# Nanobody variants against ribosomal protein uL22

The nanobody covers a mostly helical surface of the large ribosomal subunit protein uL22, along with a neighbouring loop. The patch mixes small hydrophobic side chains with polar and charged ones. All structures and outcomes here are computed predictions, so real binding may differ.

Target sequence: MQAKAVARTVRIAPRKARLVMDLIRGKQVGEAVSILNLTPRAASPIIEKVLKSAIANAEHNYEMDANNLVISQAFVDEGPTLKRFRPRAMGRASQINKRTSHITIVVSEKKEG

Starting nanobody (VHH): QVQLVETGGGLVQPGGSLRLSCTASEFNFLIYNMNWVRQAPGKGLEWLSGIKSNGSETSYADSVKGRFTISRDNAKNTLYLQMNSLQPDDTAVYFCARAAILADFTSMEGLVYWGQGTQVTVSS

Numbering is sequential along each chain and follows no antibody scheme. Each mutant is built on, and compared with, the best design so far, called the incumbent.

## 1. Y32W

Tryptophan replaces the binder's Y32, a CDR1 residue that hydrogen-bonds to target E59. The modelled interaction gets weaker, and the starting design remains the incumbent. The mutant has no reliable pose; the larger ring may be unable to present a hydrogen-bond donor where tyrosine does.

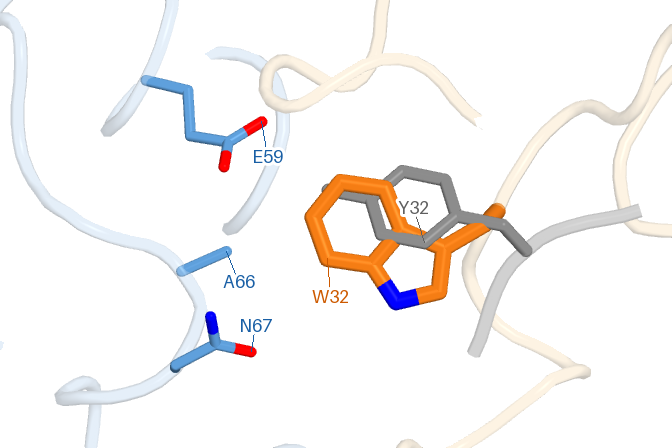
Y32W beside target E59, A66 and N67, with the old side chain in gray, the new one in orange and target residues in blue. Dashes in these pictures mark polar contacts in a single prediction; some don't hold up in repeat predictions, and the text doesn't count them.

## 2. Y32F

Phenylalanine keeps the ring of Y32 but removes the hydroxyl available to target E59. The predicted effect is negative, so tyrosine stays. Although the resulting pose is uncertain, the small size of the change suggests that the hydroxyl itself contributes.

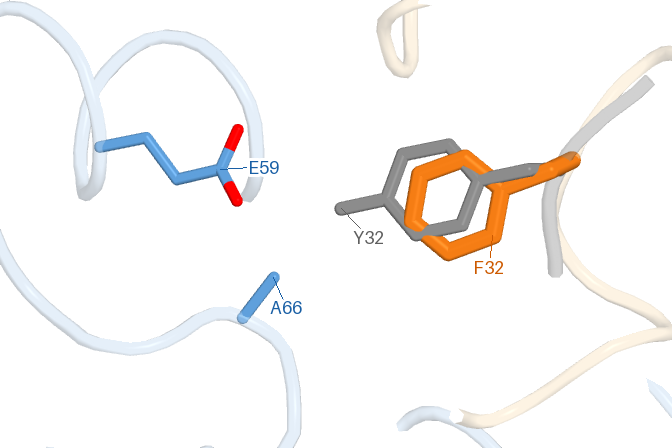
Y32F with target E59 and A66.

## 3. F27N

In CDR1, F27 only grazes target N67, and here it becomes asparagine. The replacement is predicted to boost binding, and this mutant becomes the incumbent. N27 makes equally marginal contact with N67, while binder L30 loses its packing against target G30. These contacts do not explain the gain.

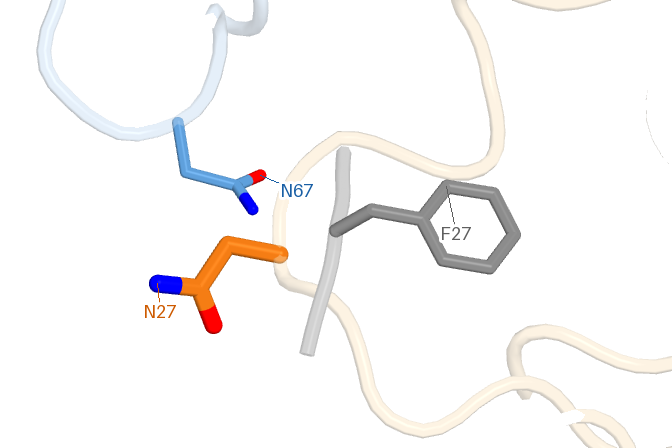
F27N near target N67, with the old binder laid onto the new pose.

## 4. L30D

Aspartate replaces CDR1 residue L30, which in the incumbent rests against target V33. The modelled interaction gets much weaker, and the mutant is dropped. No dependable pose emerges. A likely cost is stripping water from a negatively charged group beside a hydrophobic side chain.

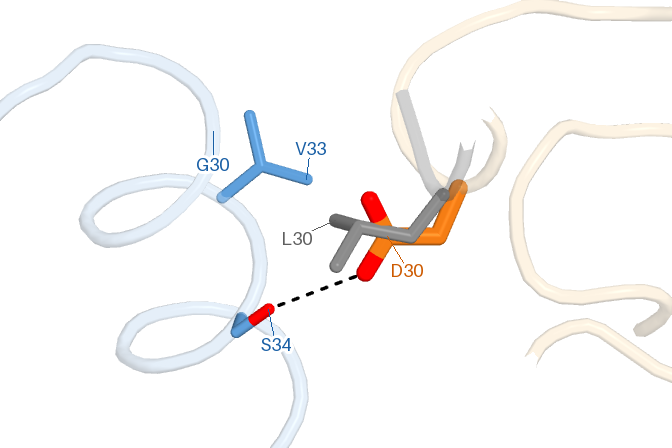
L30D with target G30, V33 and S34.

## 5. Y32R

Binder Y32, the hydrogen-bond partner of target E59, becomes positively charged arginine. This is predicted to diminish binding, leaving the incumbent in place. R32 forms a salt bridge with E59, but the backbone hydrogen bond from binder N28 to target N67 disappears. The charge pair may not make up for the lost ring and the disturbance elsewhere in CDR1.

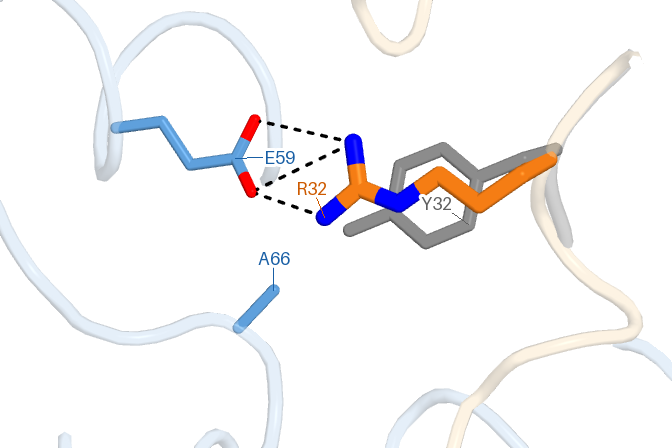
Y32R alongside target E59 and A66.

## 6. I31V

I31 in CDR1 lies against target V33 and makes a backbone hydrogen bond to target K52. Valine shortens its side chain by one carbon. The predicted effect is strongly negative, and isoleucine is kept. The mutant cannot be placed reliably, which suggests that the full isoleucine shape helps seat this loop.

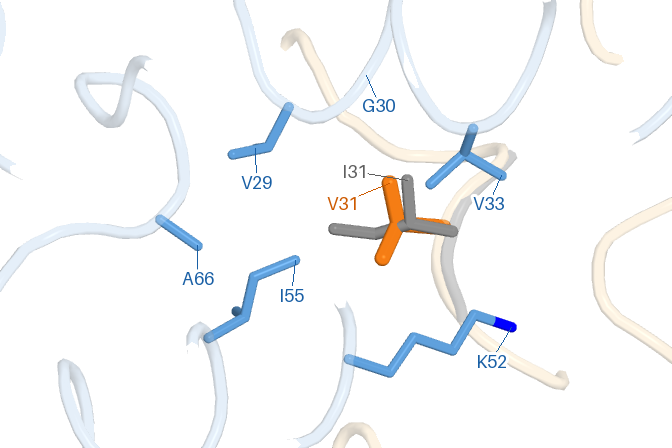
I31V among target V29, G30, V33, K52, I55 and A66.

## 7. I101G

Glycine replaces I101, a CDR3 residue nestled against K52, I55 and A56 on a target helix. The replacement is predicted to be very damaging and is not retained. The binding geometry becomes uncertain. Removing the side chain probably sacrifices hydrophobic packing, and glycine may also loosen the loop.

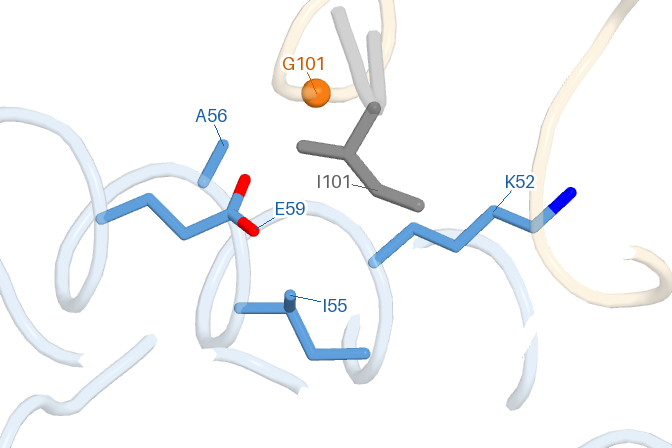
I101G with target K52, I55, A56 and E59.

## 8. L30H

Binder L30, in contact with target V33, changes to histidine. The modelled interaction gets stronger, so L30H joins F27N in the incumbent. H30 sits against target G30 and hydrogen-bonds both to that residue's backbone and to target S34. Glycine leaves the helix backbone accessible, and a flat, largely neutral ring plausibly exploits this by combining packing with hydrogen bonding, without the charge of aspartate.

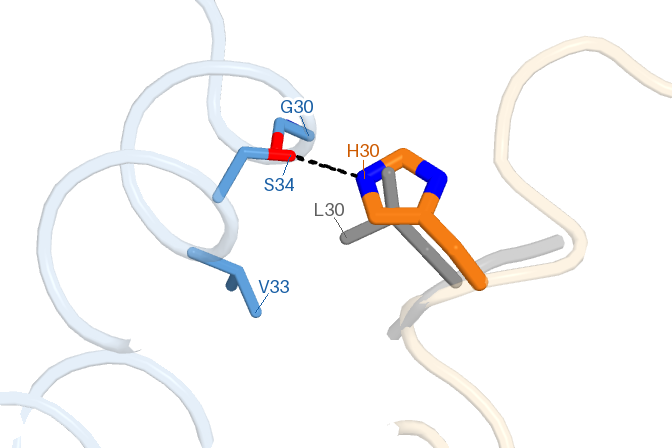
L30H beside target G30, V33 and S34.

## 9. I31L

Leucine replaces its isomer at binder position 31, where isoleucine touches target V33 and has a backbone hydrogen bond to target K52. Predicted binding diminishes, and I31 stays. L31 preserves both interactions, so the contacts alone do not account for the loss. Moving the side-chain branch may make the fit less snug.

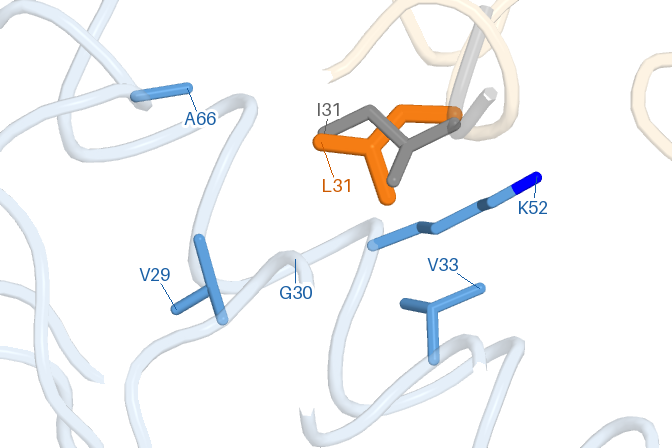
I31L with target V29, G30, V33, K52 and A66.

## 10. I101R

Arginine takes the place of binder I101, which contacts target K52, I55 and A56. The modelled interaction becomes far weaker, and the incumbent stands. There is no trustworthy pose to inspect, but a long cationic side chain seems poorly suited to a hydrophobic patch bordered by lysine.

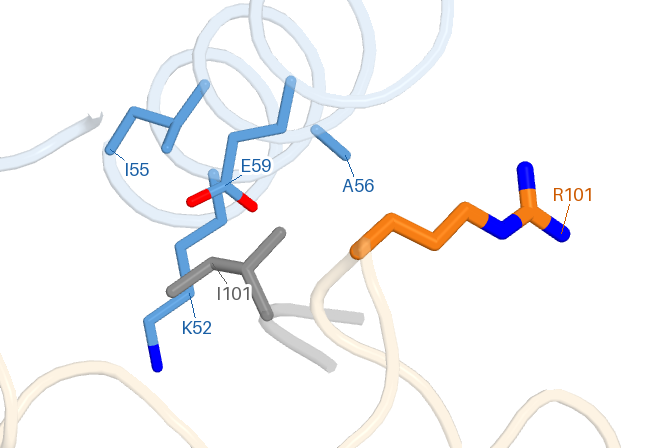
I101R near target K52, I55, A56 and E59.

## 11. I101V

This mutant trims binder I101 to valine, presenting a smaller branched side chain to target K52, I55 and A56. The predicted effect is negative, so isoleucine remains. V101 still touches K52 and A56 but no longer reaches I55, and binder L102 loses contact with A56. Partial hydrophobic packing probably explains why valine costs less than glycine or arginine.

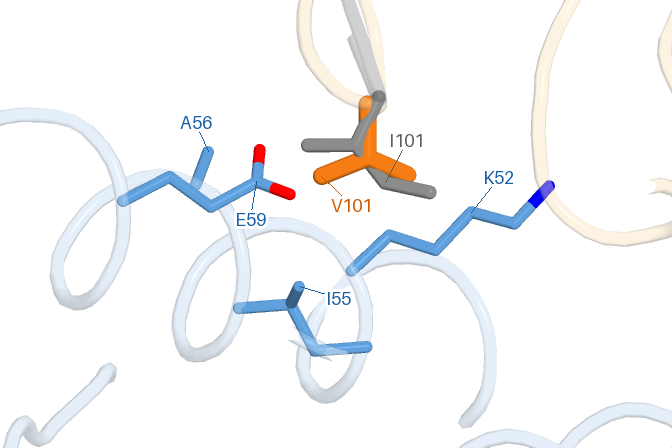
I101V with target K52, I55, A56 and E59.

## 12. L102Y

L102 in CDR3 lies across target K52, S53 and A56 and is exchanged for tyrosine. This is predicted to diminish binding sharply, and the replacement is discarded. Y102 retains only the contact with A56. Its rigid, bulky ring apparently cannot follow the helix surface as leucine does.

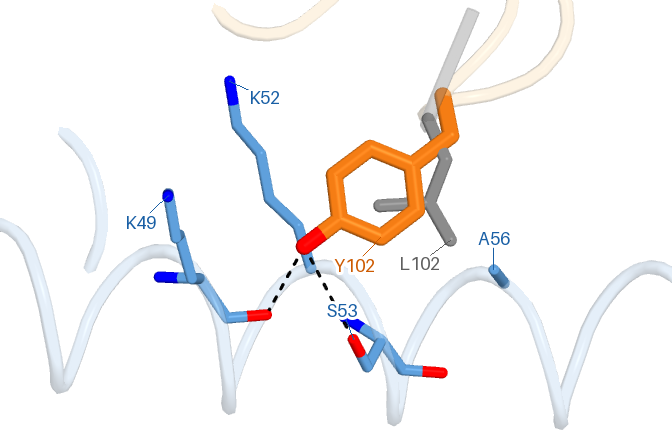
L102Y beside target K49, K52, S53 and A56.

## 13. I31R

Binder I31, with its packing against target V33 and backbone hydrogen bond to target K52, becomes arginine. The replacement is predicted to be severely damaging, and the incumbent is unchanged. No well-defined pose results. Extra length and charge probably conflict with a site where even valine and leucine fall short.

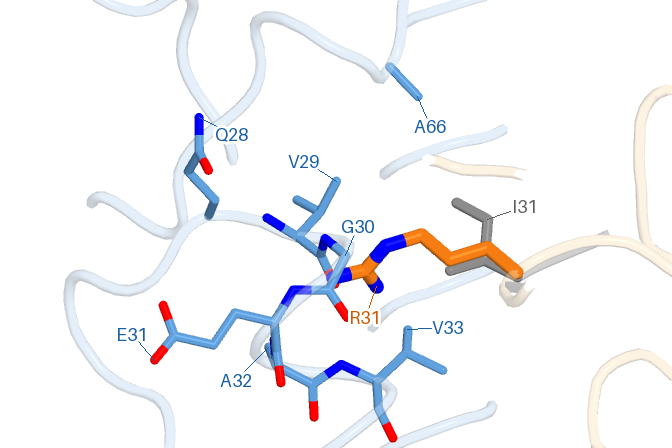
I31R laid onto the earlier design's pose, with target Q28, V29, G30, E31, A32, V33 and A66.

## 14. N28I

Isoleucine replaces N28, a CDR1 residue that hydrogen-bonds to N67 in the target loop. The predicted effect is positive, and N28I is carried forward with F27N and L30H. I28 packs against N67 in place of the hydrogen bond. A polar bond in competition with water can be worth little, so covering this spot with a nonpolar side chain may contribute more.

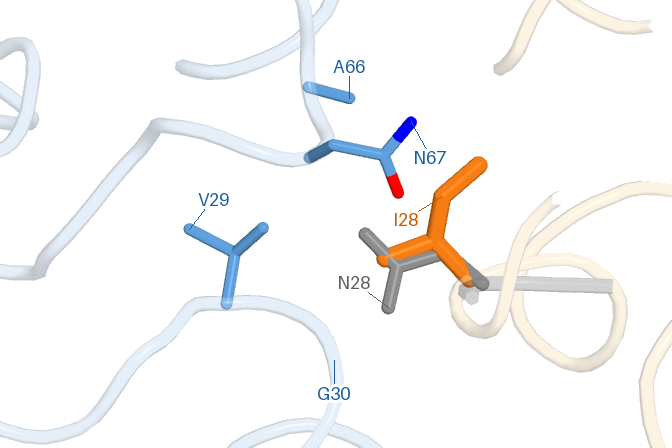
N28I with target V29, G30, A66 and N67.

## 15. Y32D

Aspartate is substituted for binder Y32, which hydrogen-bonds to target E59. The modelled interaction weakens greatly, and tyrosine is retained. The mutant's placement is unreliable. Repulsion from E59, added to the loss of ring and hydroxyl, could explain why aspartate does more harm than tryptophan, phenylalanine or arginine.

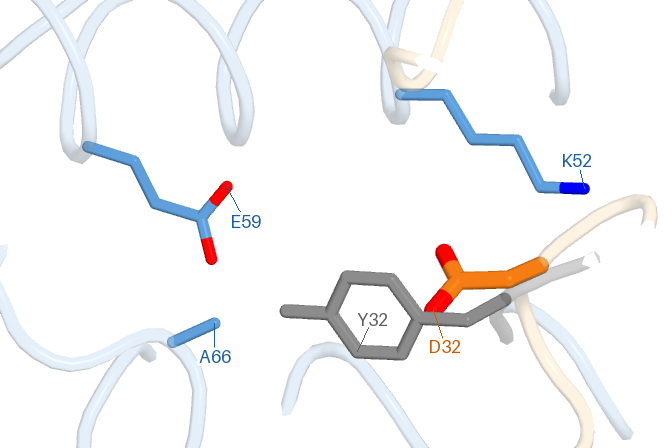
Y32D near target K52, E59 and A66.

## 16. I28L

Binder I28, resting on target N67, changes to leucine. The replacement is predicted to be tolerated, with essentially no change in binding, and the incumbent keeps I28. L28 touches target A66 as well as N67. The added contact brings no evident benefit, suggesting that this position is less sensitive to branching than position 31.

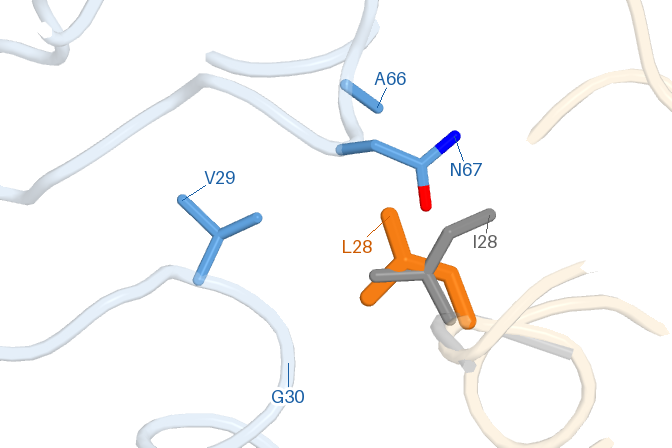
I28L alongside target V29, G30, A66 and N67.

## The resulting design

The best design in the series is mutant 14, which carries F27N, N28I and L30H, all in CDR1. Its modelled interaction is much stronger than that of the starting design, although the predicted interface is only moderately certain.

Final sequence: QVQLVETGGGLVQPGGSLRLSCTASENIFHIYNMNWVRQAPGKGLEWLSGIKSNGSETSYADSVKGRFTISRDNAKNTLYLQMNSLQPDDTAVYFCARAAILADFTSMEGLVYWGQGTQVTVSS

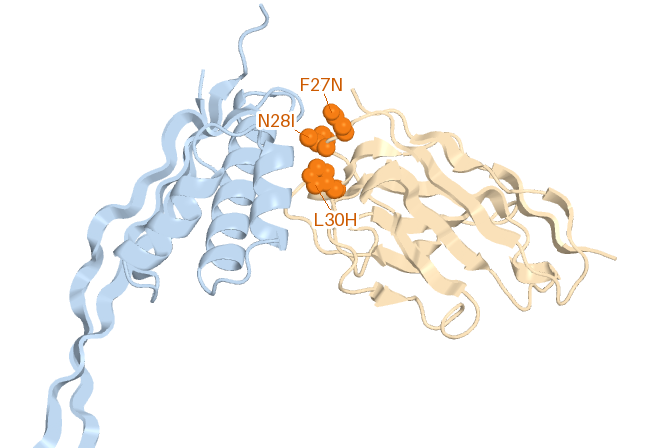
The whole final complex, with the target in pale blue, the binder in pale orange and side chains that differ from the start as orange spheres.

## What this target wants from a binder

The predictions favor closely fitted aliphatic side chains at the heart of the interface: binder I31 against target V33, and binder I101 and L102 along the target helix from K52 to A56. Even conservative replacements at binder positions 31 and 101 reduce predicted binding.

Around this core, they favor rings that can hydrogen-bond, with binder Y32 facing target E59 and binder H30 facing target G30 and S34. Binder position 28 suits either isoleucine or leucine against target N67, and asparagine outranks phenylalanine at position 27 for unclear reasons. In the final model, S53 in the binder's CDR2 also hydrogen-bonds to target K52, and binder E26 touches target N67 while lying near the like-charged target D65. Neither binder position is varied here.

The replacements to avoid, according to the predictions, are aspartate at binder positions 30 and 32, arginine at 31 and 101, shorter side chains at 31 and 101, tyrosine at 102, and loss of the tyrosine at 32.